Engineer: The target is a prebacteriocin from Leuconostoc: MTSEQKVEQMLDDMSVAFSDSDIKASPELRDIIFNYAKELDSKRDYHLIASKLVKRFVMYYWETNKELPPAAIRLHNQVKPYATRYDGIAISTMLLPTWF

The starting design is a 94-residue minibinder: SSEEEEEDREYQNALASIFIAFFEMMEGASPEVIKEKLTALARNQKDDLGLKPKVIRGALRQGMAEALAEGPPEERAFVRKNRKLLLETVEEQL

This is the structural model for those sequences.
């Protein structure tokens, strides 16, 4: 797949997740998906957005102490292959006030 | 069933990302702190969230493998140094 095809596929995957009833019922997950879809559509950097999504879903898990709904797990797994480990945003700095 | 196995693999794959975040947060921590925090994490997964032992075990192993293959040098060193502690601590809760 070309880079442009990957962006379009990821936008489609995010749209499917955004339409899910469990996601709609969760304002935080709904907002996460909407805001990153808007950023992906604008920036077209699918590696960056995938990395941010993975980290934000992990942060959601840690902050709420709740299972991710199936649609969020599916989206996480769809974007995880594109996520980078060197994007400059450490999950630990996002969680420190809550976790420690 | 084949459907249940696929759901377990999907859950395992997502949970591996949780363990990788744990490794990142525990970098530089003492074995005692690592054990304390990992015990709490695994107990929450099993008892509070009702996740299957095989999914938790698989997710830890997958997270460690991903860290070793694709993680930064510090994360790889953490996993190599603490491999036995990580595996034994989680297994004690299952």

Where do they meet?

Analyst: The binder's first helix runs along a mostly helical site, from the target's polar H76, N77 and K80 past its aromatic Y61 and W62 to W99 and F100. Every structure and outcome here is computed, without experimental confirmation.

Engineer: Does the binder mutant L51->V show enhanced affinity over the starting design?

Analyst: Yes, predicted affinity is enhanced, and this becomes the working design. The loop leucine only grazes target E67, and valine makes no lasting contact. Any benefit is probably indirect: binder N44 gains a hydrogen bond to target Y61, though some other contacts lapse.

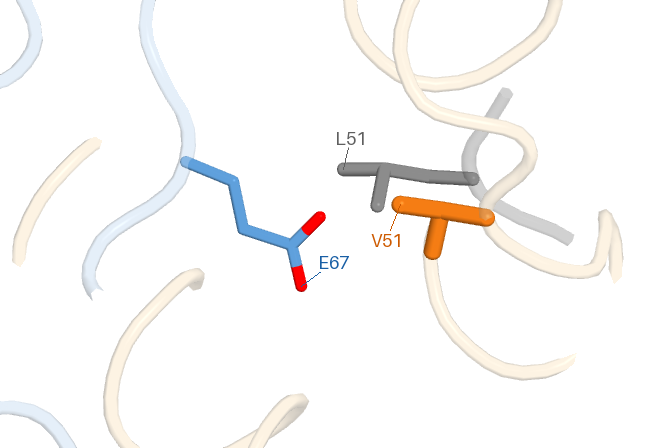
L51->V near target E67, with the old side chain gray, the new one orange and target residues blue. Here and below, any dashes link polar atoms that lie close in one sampled model; the discussion ignores those that don't recur across predictions.

Engineer: Does N13->I/K37->L/P72->T improve recognition of the target?

Analyst: No, predicted recognition worsens greatly, and no reliable pose emerges. Isoleucine cannot reproduce the side-chain hydrogen bonds from binder N13 to target N77 and K80. The replaced lysine and proline also rest against target W99 and Y86, so blame may be shared.

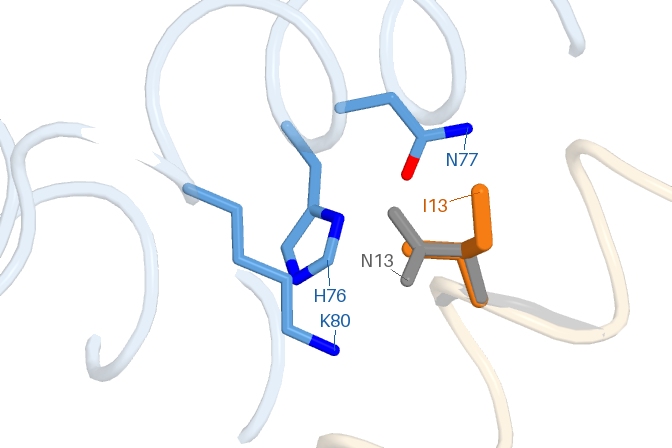
N13->I overlaid on the earlier pose, with target H76, N77 and K80.

Engineer: Would you expect N13->H/E70->K to help the binder engage?

Analyst: No, it should hinder engagement severely, again leaving no dependable pose. Histidine may fit the asparagine's hydrogen bonds poorly, while E70->K puts a positive charge near target R85. Either could be responsible.

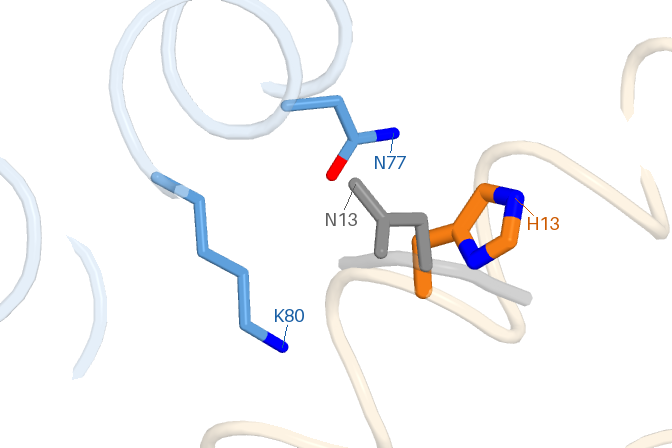
N13->H with target N77 and K80.

Engineer: Is A14->G/E24->K tolerated without loss of affinity?

Analyst: No, much predicted affinity is lost, and the pose is uncertain. Glycine removes the methyl lying against target I73 and H76 and may loosen the first helix. Lysine replaces a glutamate that hydrogen-bonds to the backbone of target I91.

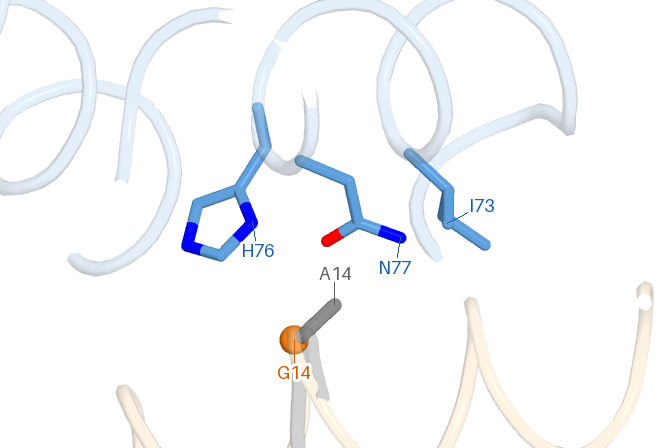
A14->G overlaid on the earlier pose, with target I73, H76 and N77.

Engineer: Is binding diminished in the A14->L/S17->D/E66->Q mutant?

Analyst: Yes, predicted binding falls sharply. Leucine additionally reaches target Y61 and L68. Aspartate forms a salt bridge with target K80, while glutamine reduces an existing one to a hydrogen bond. These plausible contacts do not explain the drop.

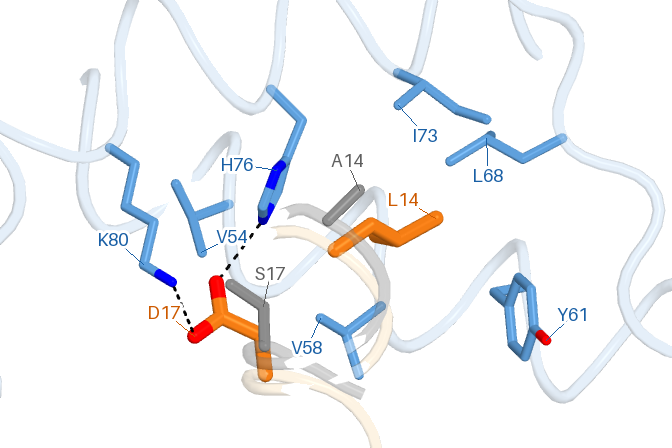
S17->D and A14->L with target Y61, L68, I73, H76 and K80.

Engineer: Does the E24->V mutant lose affinity?

Analyst: Yes, the predicted loss is large. Glutamate lies against target A90 and I91 and bonds to the latter's backbone, whereas valine touches target S92 instead. Its side chain cannot accept a hydrogen bond, so it probably releases an anchor for the first helix.

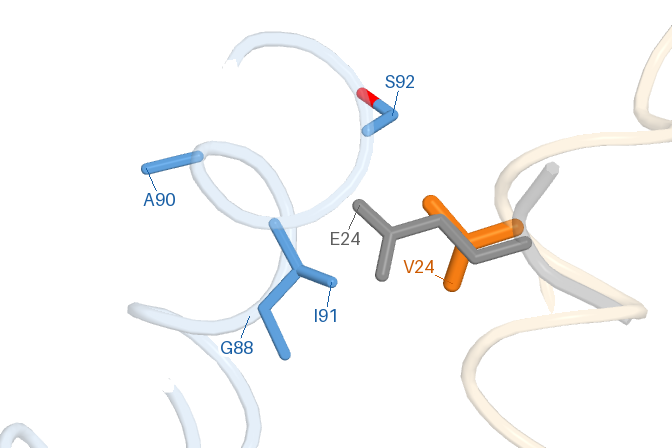
E24->V with target A90, I91 and S92.

Engineer: Does E10->W/L49->N/P72->L show enhanced affinity over the working design?

Analyst: No, modelled affinity is greatly diminished. Tryptophan spreads over target P70, I73, R74 and N77, and the new leucine keeps proline's contact with target Y86. Asparagine, however, gives up packing against target E67. The cause is unresolved, but added contact evidently guarantees nothing.

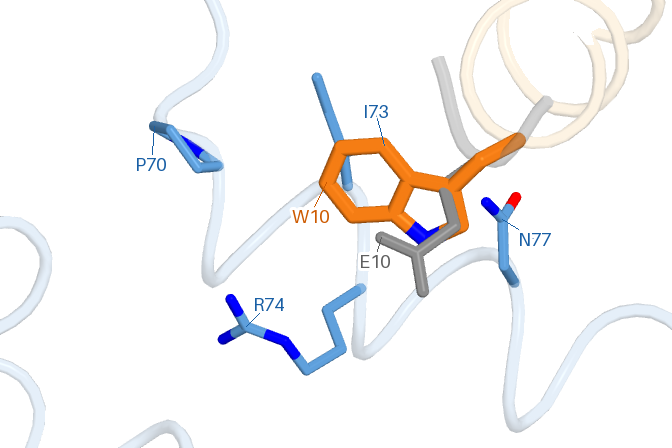
E10->W with target P70, I73, R74 and N77.

Engineer: Does Q45->V/L49->K confer improved recognition?

Analyst: No, computed recognition worsens. In the second helix, lysine trades packing on target E67 for backbone hydrogen bonds to target Y61 and K66. Binder positions 45 and 44 both lose their hydrogen bonds to that tyrosine, which may outweigh the gain.

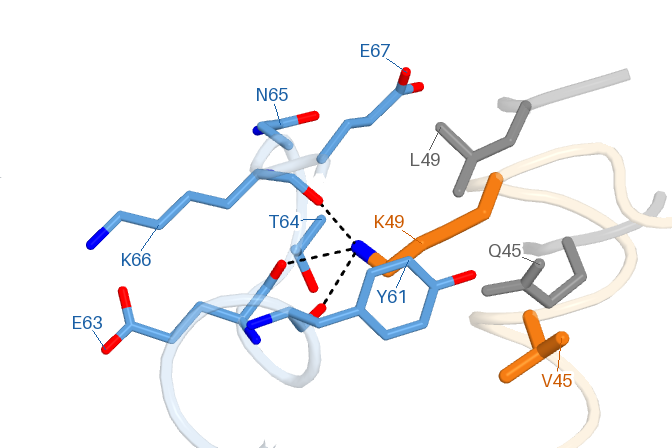
L49->K and Q45->V with target Y61, K66 and E67.

Engineer: Should Y11->Q help the binder engage the target?

Analyst: No, it is expected to hinder engagement badly. Tyrosine leans on target E67 and I73, while glutamine finds no steady partner here. Binder A14 and S17 also stop packing against target H76, suggesting that the ring steadies the helix in this design.

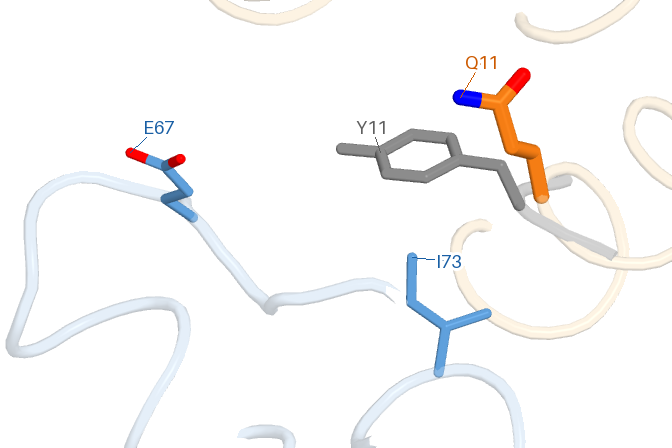
Y11->Q with target E67 and I73.

Engineer: Is N13->Q tolerated without loss of affinity?

Analyst: No, predicted affinity drops. Glutamine still touches target N77, but the hydrogen bonds to it and to target K80 disappear. One extra methylene probably carries the amide out of register.

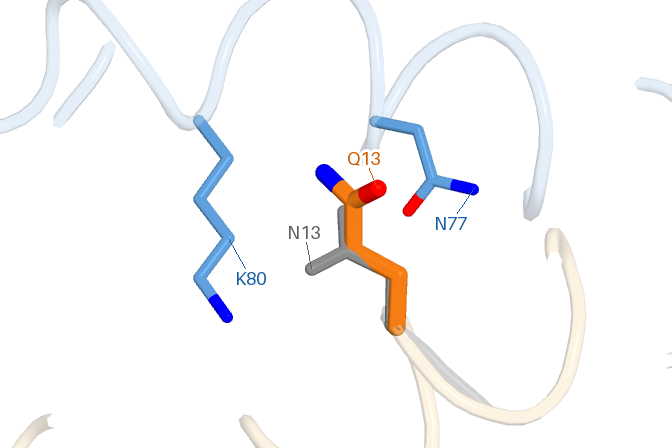
N13->Q with target N77 and K80.

Engineer: Is binding diminished in the A14->W/A67->S mutant?

Analyst: No, predicted binding is enhanced, and both edits join the working design. Alanine 14 reaches only target I73 and H76, while tryptophan adds F57, V58, Y61 and L68. Filling this largely hydrophobic pocket is a plausible explanation, as serine merely brushes target R85, but neither edit appears alone.

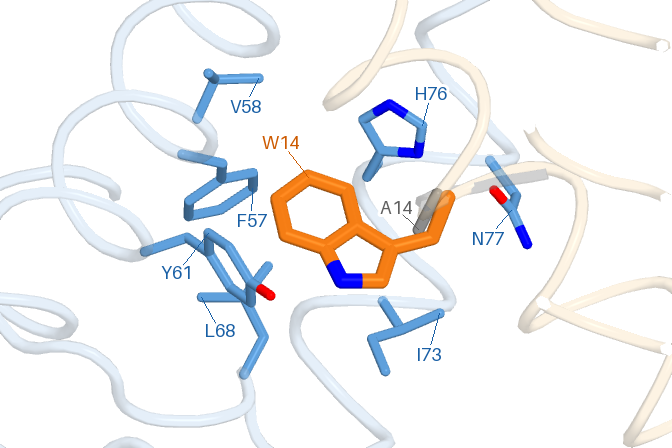
A14->W with target F57, V58, Y61, L68, I73 and H76.

Engineer: Does the E10->P/Y11->W/K37->H mutant lose affinity?

Analyst: Yes, modelled affinity is lost. Proline and tryptophan keep their predecessors' contacts, but histidine touches only target F100, where lysine also reaches W99. That loss, or proline straining the first helix, could account for it.

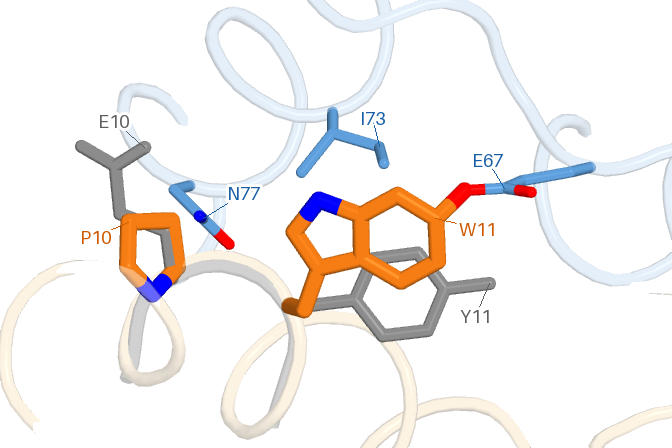
Y11->W and E10->P with target E67, I73 and N77.

Engineer: Does W14->F/I20->V/M64->L show enhanced affinity over the working design?

Analyst: No, predicted affinity is comparable, so the working design stays. Phenylalanine retains target F57, L68, I73 and H76 but misses V58 and Y61, and the other two positions contact little or nothing. A smaller ring seems adequate in this combination.

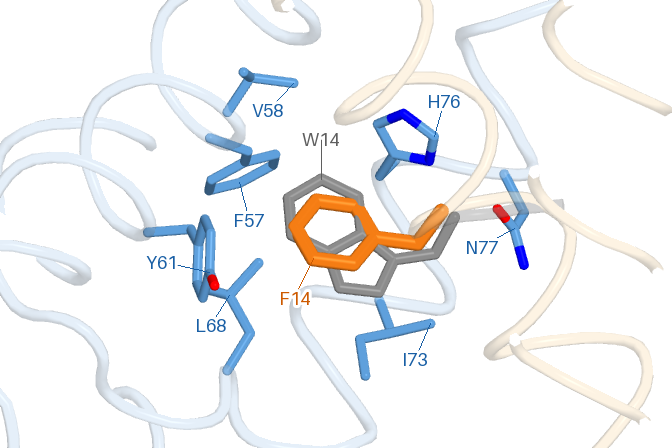
W14->F with target F57, V58, Y61, L68, I73 and H76.

Engineer: Does A21->N/K37->M/E75->D improve recognition?

Analyst: No, predicted recognition is far worse, and the binder sits differently. Position 21 moves from target W62 to D87, and position 37 from target W99 and F100 to M59 and W62. The shorter aspartate lacks glutamate's salt bridge to target R85. Which edit drives the shift is unclear.

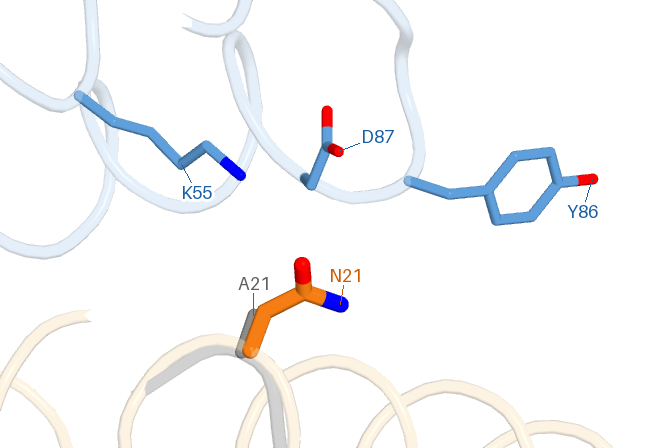
A21->N with target K55, Y86 and D87, the old binder overlaid on the new pose.

Engineer: Would you expect I18->M/P73->F to help engagement?

Analyst: No, modelled engagement seems unaffected, and neither edit is kept. Methionine preserves isoleucine's hydrophobic contact with target V58 and Y61 but not W62, and phenylalanine loses proline's faint touch on target Y86. New contacts from the binder's second helix to target Y61 may compensate.

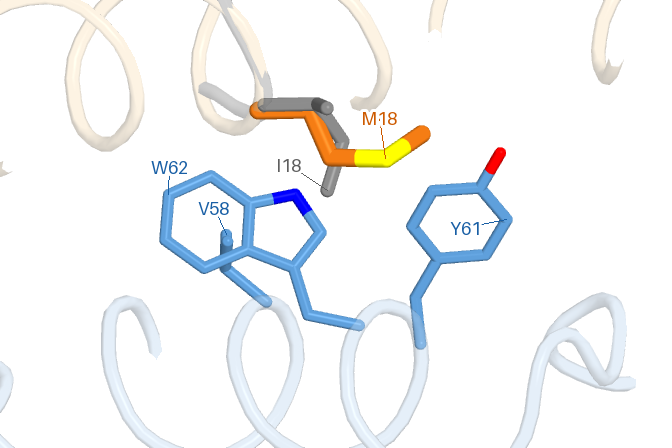
I18->M with target V58, Y61 and W62.

Engineer: Is Q45->I/G71->F/E75->Q tolerated without loss of affinity?

Analyst: Yes, predicted affinity is about unchanged, though the edits are not adopted. Position 45 still only skims target Y61, position 71 loses a backbone hydrogen bond to target Y86, and position 75 loses its salt bridge to target R85. These may be dispensable, or offset by a new bridge from binder E24 to target K55.

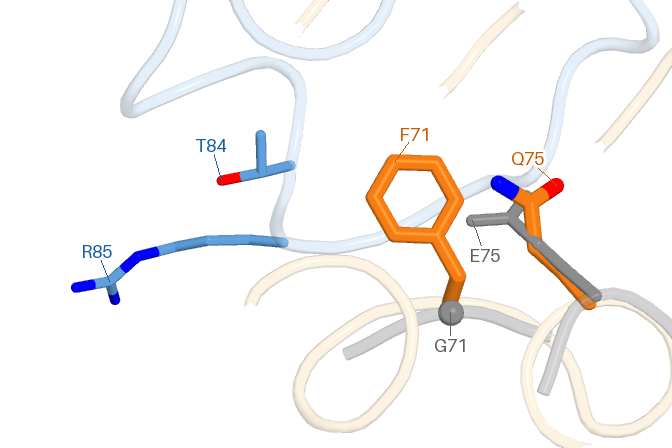
G71->F and E75->Q with target T84 and R85.

Engineer: Is binding diminished in the Y11->Q/A21->S/R61->E mutant?

Analyst: No, predicted binding is enhanced, and all three edits are kept. Serine turns alanine's packing on target W62 into a hydrogen bond, while binder position 61 stays off the interface. Glutamine gives up tyrosine's packing but now hydrogen-bonds to target E67, as does binder W14. Y11->Q is harmful alone in the earlier design, so its effect seems to depend on context, perhaps the filled pocket. No single edit can take the credit.

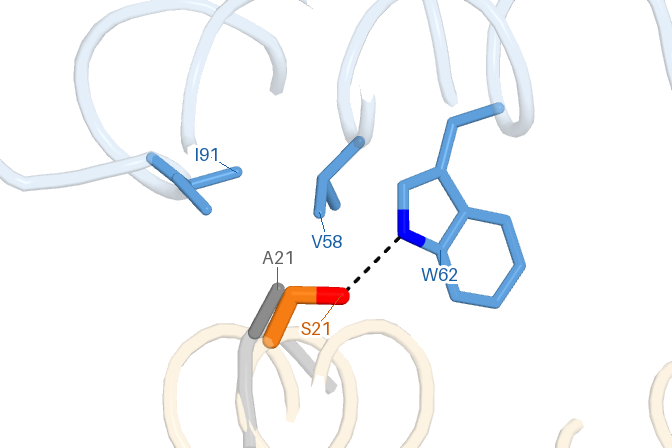
A21->S with target V58, W62 and I91.

Engineer: Which design is best overall?

Analyst: The one carrying Y11->Q/A14->W/A21->S/L51->V/R61->E/A67->S, predicted to bind far better than the start, with a confidently modelled interface: SSEEEEEDREQQNWLASIFISFFEMMEGASPEVIKEKLTALARNQKDDLGVKPKVIRGALEQGMAESLAEGPPEERAFVRKNRKLLLETVEEQL

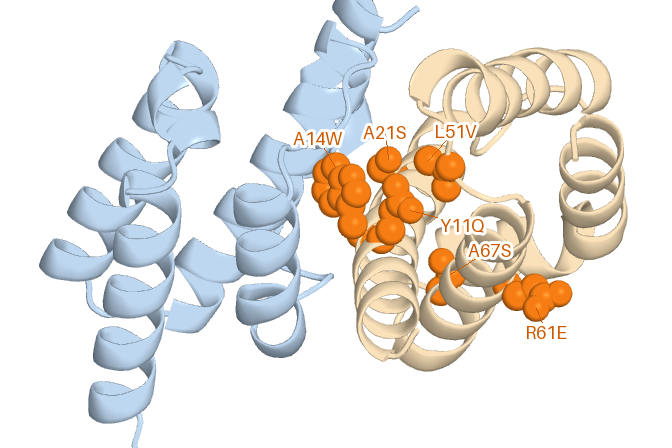
The final complex, with the target pale blue, the binder pale orange and changed side chains as orange spheres.

Engineer: What does this target want from a binder?

Analyst: The predictions favor a first helix combining hydrophobic packing with well-placed hydrogen bonds. That means an aromatic at binder position 14 for the pocket around target F57, L68 and I73, asparagine at 13 for target N77 and K80, and glutamate retained at 24. The best design also has serine at 17 for target H76 and K80, a small side chain at 21 beside target W62, and hydrophobic residues at 18, 22, 25 and 26 covering the target's aromatics.

They disfavor replacing binder N13, even with glutamine, putting valine at 24, or removing the ring at 11 without other support. Glycine or proline in the first helix and lost hydrogen bonds to target Y61 also look risky, though that evidence comes from combined edits.